# Fitting a helical minibinder to a cyanovirin-N domain

The surface that the binder covered was a patch of strands, loops and a short helical segment, with aromatic side chains set among arginines. It belonged to a cyanovirin-N domain-containing protein from Aspergillaceae, and the binder was a 91-residue helical protein. All structures and binding outcomes here were computed, and none was measured.

Target sequence: MPFEPFHHSCQDITIDQSGTLHCRAMKHDGCLQDASLDLTRYIGNTNGYLVWKGRHFSRSAERLRFDQEDPYNRAVLSATLTTEGGDKRDSEINLAENIGNNNGQLYFRGWNR

Starting binder: DEPLYEFYSSVIMDKYIDYSDAGLIDNIDEKDLEEVIKDYDPEGSREMADLLLEWINNGDYSDIESVASTEEQRKDLRKFLKEMIKVLMAQ

The predicted pose of the binder on its target:
Amino acid sequence: MPFEPFHHSCQDITIDQSGTLHCRAMKHDGCLQDASLDLTRYIGNTNGYLVWKGRHFSRSAERLRFDQEDPYNRAVLSATLTTEGGDKRDSEINLAENIGNNNGQLYFRGWNR
Amino acid sequence: DEPLYEFYSSVIMDKYIDYSDAGLIDNIDEKDLEEVIKDYDPEGSREMADLLLEWINNGDYSDIESVASTEEQRKDLRKFLKEMIKVLMAQ
Repeated sequence: MPFEPFHHSCQDITIDQSGTLHCRAMKHDGCLQDASLDLTRYIGNTNGYLVWKGRHFSRSAERLRFDQEDPYNRAVLSATLTTEGGDKRDSEINLAENIGNNNGQLYFRGWNR
Repeated sequence: DEPLYEFYSSVIMDKYIDYSDAGLIDNIDEKDLEEVIKDYDPEGSREMADLLLEWINNGDYSDIESVASTEEQRKDLRKFLKEMIKVLMAQ
């Protein structure tokens, strides 16, 4: 089965200011369950850019927002990040690239190649 | 590139991150590792153990540099994965 981004099977998707993703994720039986995933395990801040394969992005971020972008089928995390020089930069990252839902449990798929 | 493999490796790596952040790599609790794989059947456990061993022996750590960028971190990761393999193989 090809990878299916989480937002195809999740409702009420939000991000809190600590960097934890929350939703109601569909299980194999069609029921929804509360799910969360701490994105600070997988996303970092490199000089004001949200990047995969980093950590702790929320430590230097503010105004965390989540939006789904139709018709492009994106699941976008946005934040205002502090750069190495101390300036602020708005940045976004498409969570649909690496965040999935397995039977009501959110996961990051990027640990293996 | 199978989605179930990606999920199971995600759960295993999340547990490693918890141990690493807590400084507990030298005090791994086997019961915590059993909980990670509680839903595995014996065939799935053997397959995952083989994949983890292959990764230990031949893996390119560049994709996980955030948690394995130093030789000490890579040694810790290998230690954790070897313990997970033991638990997987005990099923």

The binder's first helix made most of the contacts, running from target M1 past Y107 and R109 to W111, R41 and R55. A binder loop containing D63, I64, S66 and V67 also met target W111 and its surroundings. A script chose the edits and made each variant from the parent sequence, meaning the best design up to that point.

## Around target W111 and behind the interface

Predicted affinity after M13W stood far below that of the parent sequence, which was kept. Binder M13, in the first helix, had rested against target W111, but with tryptophan there the complex could not be placed reliably. A flexible methionine can mould itself to an indole ring, whereas a second rigid indole probably needed more room than the site offered.

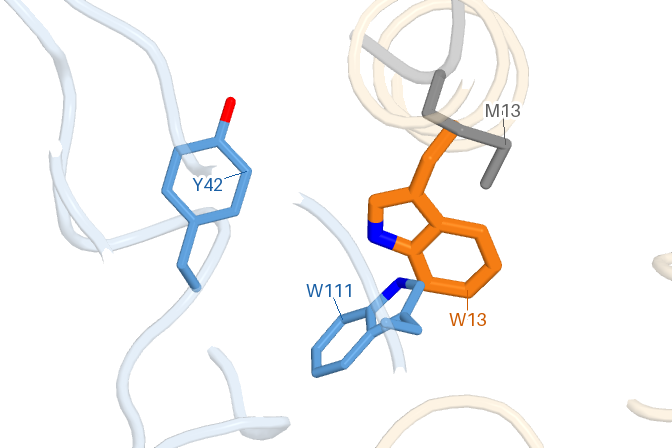
Binder edit M13W beside target Y42 and W111, with the old side chain in gray, the new one in orange and target residues in blue. Dashes in these pictures mark polar contacts in a single prediction; the text goes by what most predictions agree on, which may be fewer bonds.

With S45A and Q73G, the modelled complex strengthened, and this variant became the parent sequence. The two positions, in the binder's third and fourth helices, had no lasting contact with the target before or after. Elsewhere, binder S66 gained a hydrogen bond to the backbone of target K53, while binder I17 lost contact with target W111. A small structural adjustment may have been responsible, but neither edit could be credited alone.

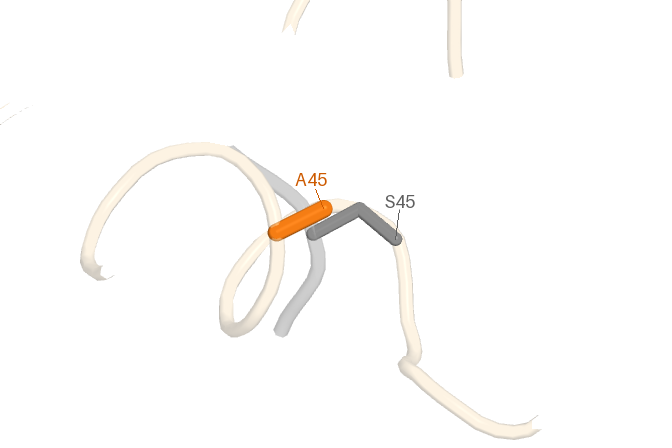
Binder edit S45A, with no target residue near enough to draw.

Our model estimated that L4V with V67T diminished binding, so both were dropped. Binder L4, in the first helix, had only grazed target N102, and valine did not keep that contact. In the loop, T67 still lay against target W111, while binder D14 and I17 gained contacts with target R41 and W111, respectively. Threonine replaces one of valine's methyl groups with a hydroxyl, which may have suited the indole less well, although L4V could also have contributed.

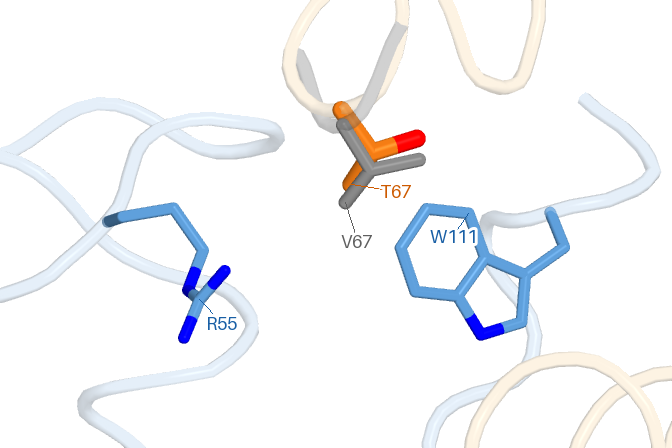
Binder edit V67T near target R55 and W111.

## The target's C-terminal stretch

Engineered into the parent sequence, E6W was predicted to loosen binding greatly and was discarded. Binder E6, in the first helix, had lain along target R109 and formed a salt bridge with it. The variant had no dependable bound arrangement. Tryptophan both removed the negative charge and added a bulky ring, and this result could not separate those effects.

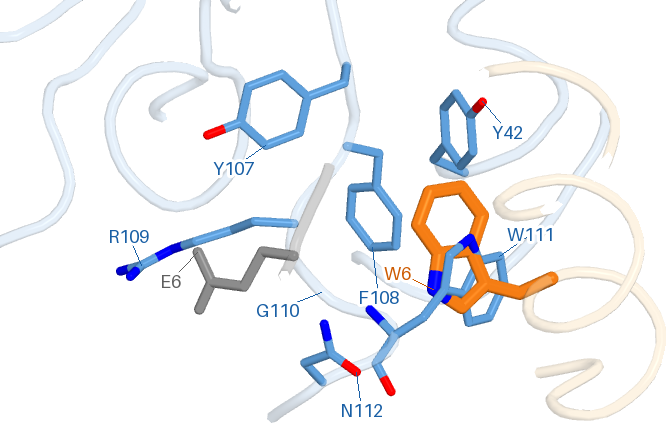
Binder edit E6W, overlaid on the parent's pose, near target Y107, R109 and N112.

Computed affinity after F7H and D63A fell far below that of the parent sequence, and neither was retained. Binder F7, in the first helix, had covered target N102, Q105 and Y107, while loop residue D63 had touched target R113. The model could no longer settle on a complex. Histidine offers a smaller, more polar ring and alanine removes an acid beside an arginine, so either might have done the damage.

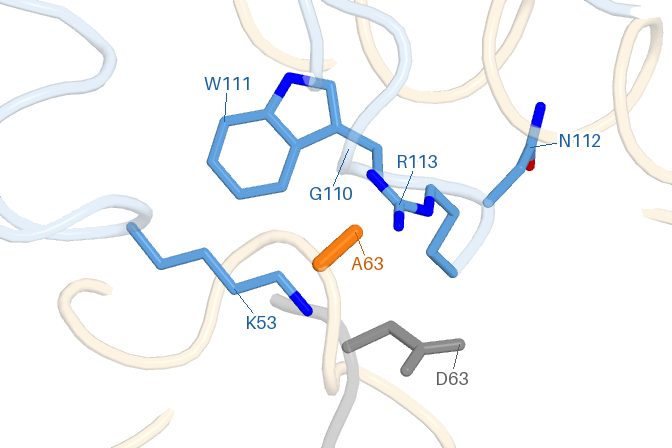
Binder edit D63A, overlaid on the parent's pose, near target K53, W111 and R113.

After E47Q and I64K, the predicted complex strengthened greatly, and the pair entered the parent sequence. Binder position 47, in the third helix, stayed clear of the target. In the loop, K64 preserved isoleucine's contact with target W111 and added a hydrogen bond to that residue's backbone. Lysine suits such a job because its hydrocarbon stem can lie against a ring while its amine reaches a carbonyl.

Binder D63 also gained a hydrogen bond to the backbone of target R113, I17 regained target W111, and S66 traded its bond to target K53 for contact with target R55. The contacts pointed toward I64K, but it was never tested without E47Q.

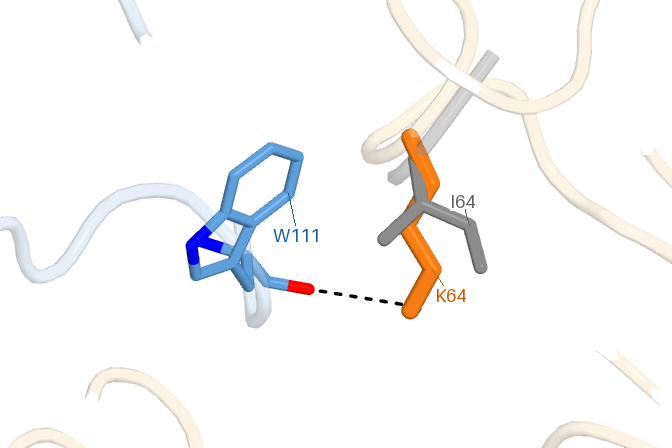
Binder edit I64K beside target W111.

## The first helix and the body of the binder

Our model estimated that I17Q sharply diminished binding, and isoleucine stayed. Binder I17 had sat against target R41 and W111. Glutamine still touched W111 and formed hydrogen bonds to both the side chain and backbone of R41. However, binder S10 and K64 lost their bonds to the backbones of target F108 and W111, and binder S66 lost contact with target G54. The new polar bonds apparently came at the expense of the wider fit.

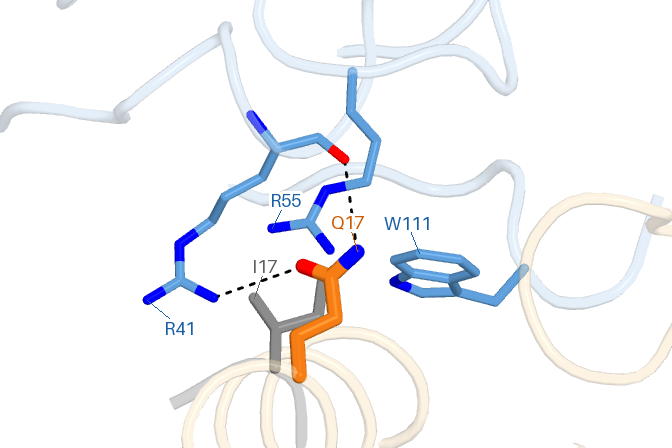
Binder edit I17Q among target R41, R55 and W111.

Introduced together, S10D and D21N loosened predicted binding severely and were set aside. Binder S10 had nestled against target Y107 and hydrogen-bonded to the backbone of F108, while binder D21, farther along the helix, had formed a salt bridge with target R55. No trustworthy placement emerged for the variant. Aspartate normally cannot donate a hydrogen bond as serine does, and asparagine cannot form a salt bridge, so both edits were plausible causes.

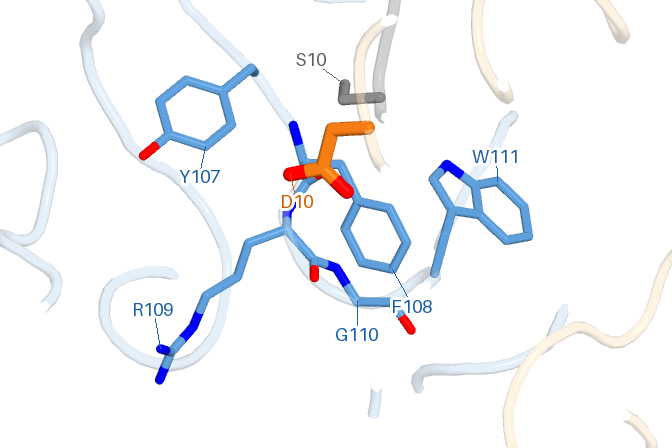
Binder edit S10D, overlaid on the parent's pose, near target Y107, F108 and R109.

Expected affinity after Y40F stood above that of the parent sequence, and the edit was carried forward. This binder loop position made no persistent target contact with either ring. Removing the hydroxyl may have suited the binder's own fold, but the interface contacts did not explain the gain.

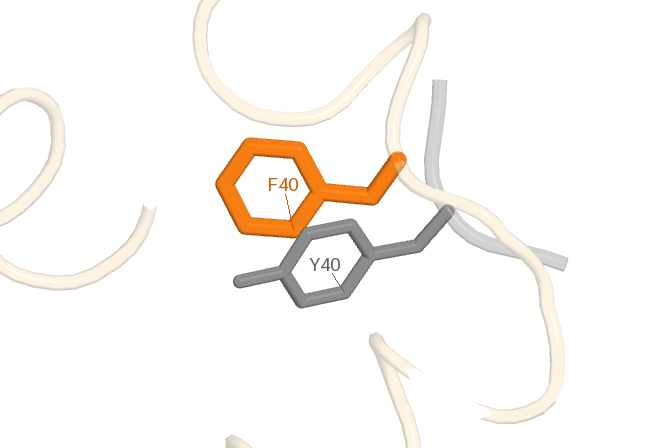
Binder edit Y40F, with no target residue within drawing range.

With M13Y and I17Y, the computed complex weakened greatly, leaving the parent sequence in place. Both tyrosines still touched target W111, but binder position 17 exchanged target R41 for R55. Binder D14 no longer lay against target R41, and binder D63 lost its hydrogen bond and contact with target R113. Two large rings probably crowded the site, consistent with M13W, though their separate costs remained unknown.

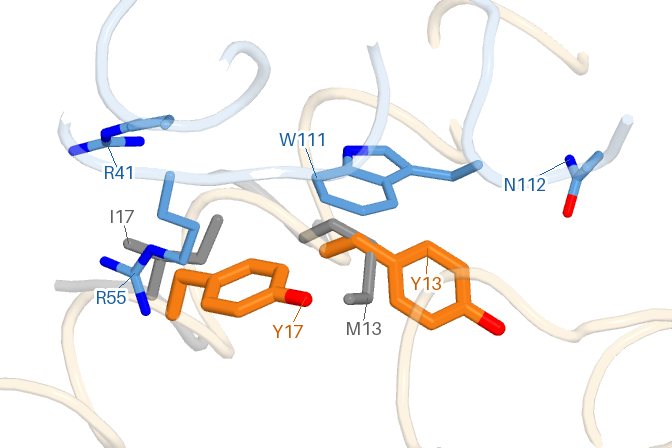
Binder edits M13Y and I17Y near target R41, R55 and W111.

Our model estimated that I17V with D21N greatly diminished binding, and the pair was dropped. Binder I17 had bridged target R41 and W111, and D21 had paired with target R55, but the variant's position on the target was uncertain. Valine is one carbon shorter and may have left a gap. D21N had now appeared in two very poor variants, which suggested that its charge mattered without isolating the effect.

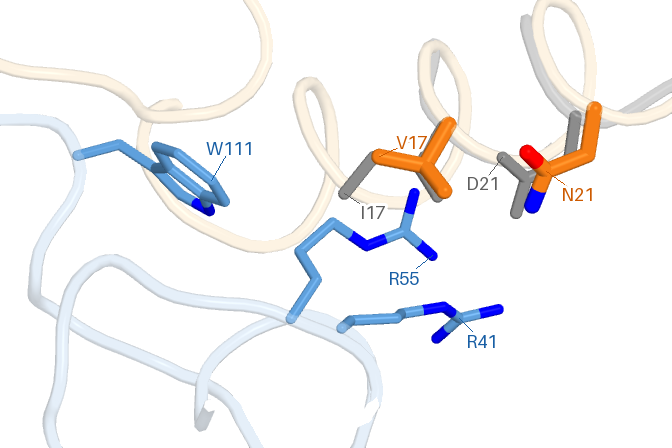
Binder edits I17V and D21N, overlaid on the parent's pose, near target R41, R55 and W111.

## The rim of the interface and its charges

Engineered into the parent sequence, Y5R and E6Q roughly preserved predicted binding and were not adopted. Binder Y5 had only brushed target N112, whereas R5 made a backbone hydrogen bond to it. Q6 still lay along target R109 without the salt bridge, and binder D63 lost some contact with target R113. Either the bridge was dispensable or R5 compensated for it. In hindsight, bulk may have been part of the trouble with E6W.

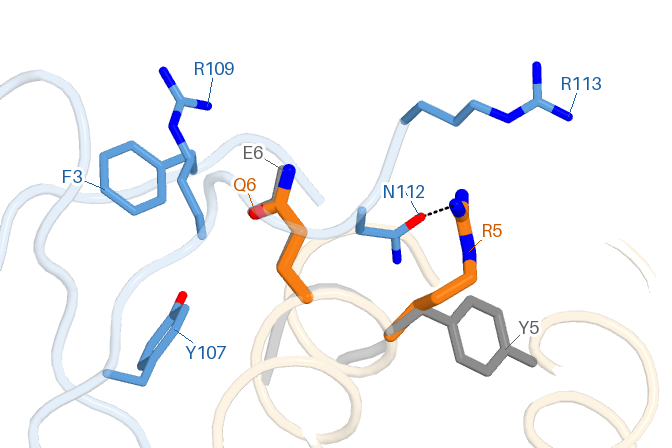
Binder edits Y5R and E6Q near target Y107, R109 and N112.

Predicted affinity after P3I stood about level with that of the parent sequence, which remained unchanged. Near the start of the first helix, binder P3 had touched target M1, and isoleucine touched target Y107 instead. One nonpolar contact seemed to substitute for another.

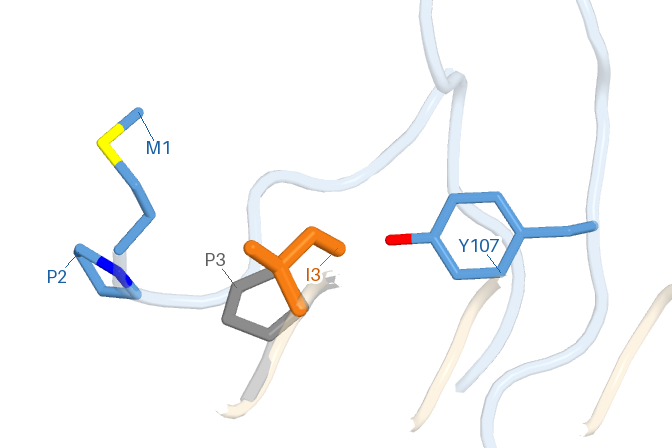
Binder edit P3I near target M1, P2 and Y107.

With E2L and D63W, the modelled complex weakened, so neither was kept. Binder position 2, in the first helix, had no regular target contact in either form. In the loop, W63 still touched target R113 but lacked aspartate's hydrogen bond to its backbone. Losing that bond and a negative charge was a likely cost, although an effect of E2L could not be excluded.

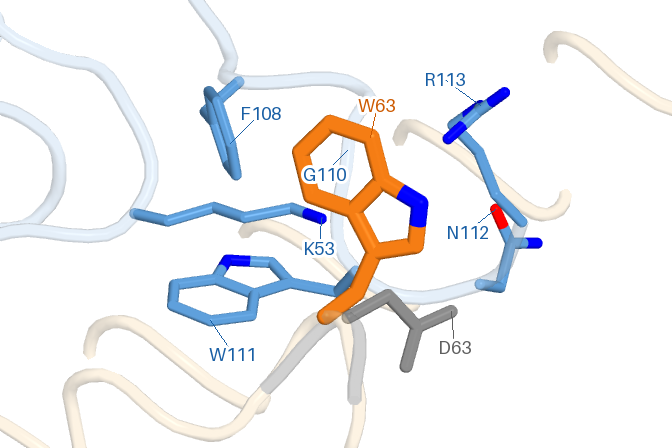
Binder edit D63W near target K53, W111 and R113.

Our model estimated that D18L diminished binding by a large margin, and aspartate was retained. Binder D18, in the first helix, had formed a salt bridge with target R41. Leucine only skimmed that arginine, and neighbouring binder I17 lost contact with it too. This single edit suggested that the acid both paired with R41 and held it where I17 could reach it.

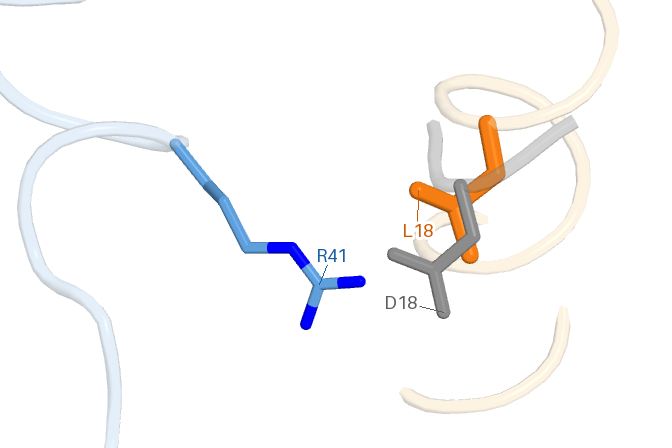
Binder edit D18L beside target R41.

Added to the parent sequence, E6R and I17R were predicted to loosen binding drastically and were rejected. Binder E6 had paired with target R109, and I17 had rested on target R41 and W111. The model found no convincing complex afterward. Each edit put a positive charge beside a target arginine, so repulsion at either site was a reasonable inference.

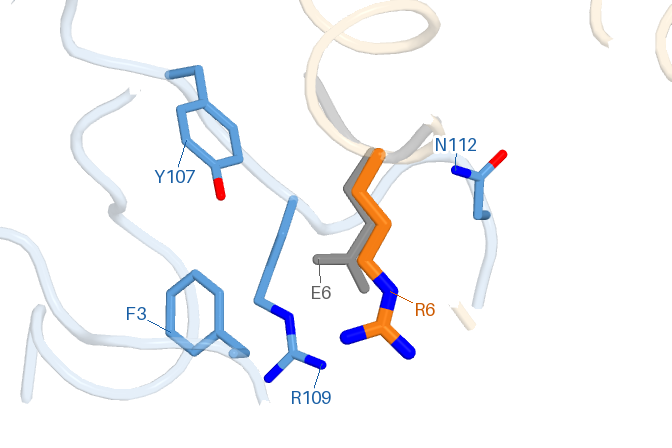
Binder edit E6R, overlaid on the parent's pose, near target Y107, R109 and N112.

## The interface as a whole

The best design carried Y40F, S45A, E47Q, I64K and Q73G. Its predicted binding was far better than that of the starting binder, and its interface was modelled with confidence. Of the edited residues, only K64 contacted the target.

Final binder: DEPLYEFYSSVIMDKYIDYSDAGLIDNIDEKDLEEVIKDFDPEGARQMADLLLEWINNGDYSDKESVASTEEGRKDLRKFLKEMIKVLMAQ

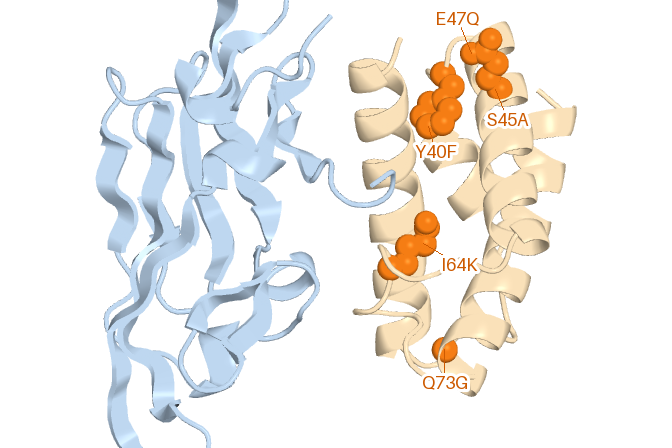
The whole final complex, with the target in pale blue, the binder in pale orange and side chains that differ from the start as orange spheres.

The predictions favored surrounding target W111 with aliphatic side chains at binder M13, I17 and V67, joined by binder W55 and by K64, which also reached the target backbone. They favored acids facing the target's arginines, most clearly binder D18 at target R41. Binder D14, which met target R41 and Y42, was never edited, and the support for D21 and D63 came only from paired edits. Keeping binder F7 and a small hydrogen-bond donor at S10 against target Y107 and F108 was favored with the same caveat.

Binder positions 3, 5 and 6 tolerated some change. The choices to avoid, according to the predictions, were tryptophan at 6 or 13, glutamine at 17 and leucine at 18, and more tentatively other size changes at 13 and 17 or positive charges facing the target's arginines.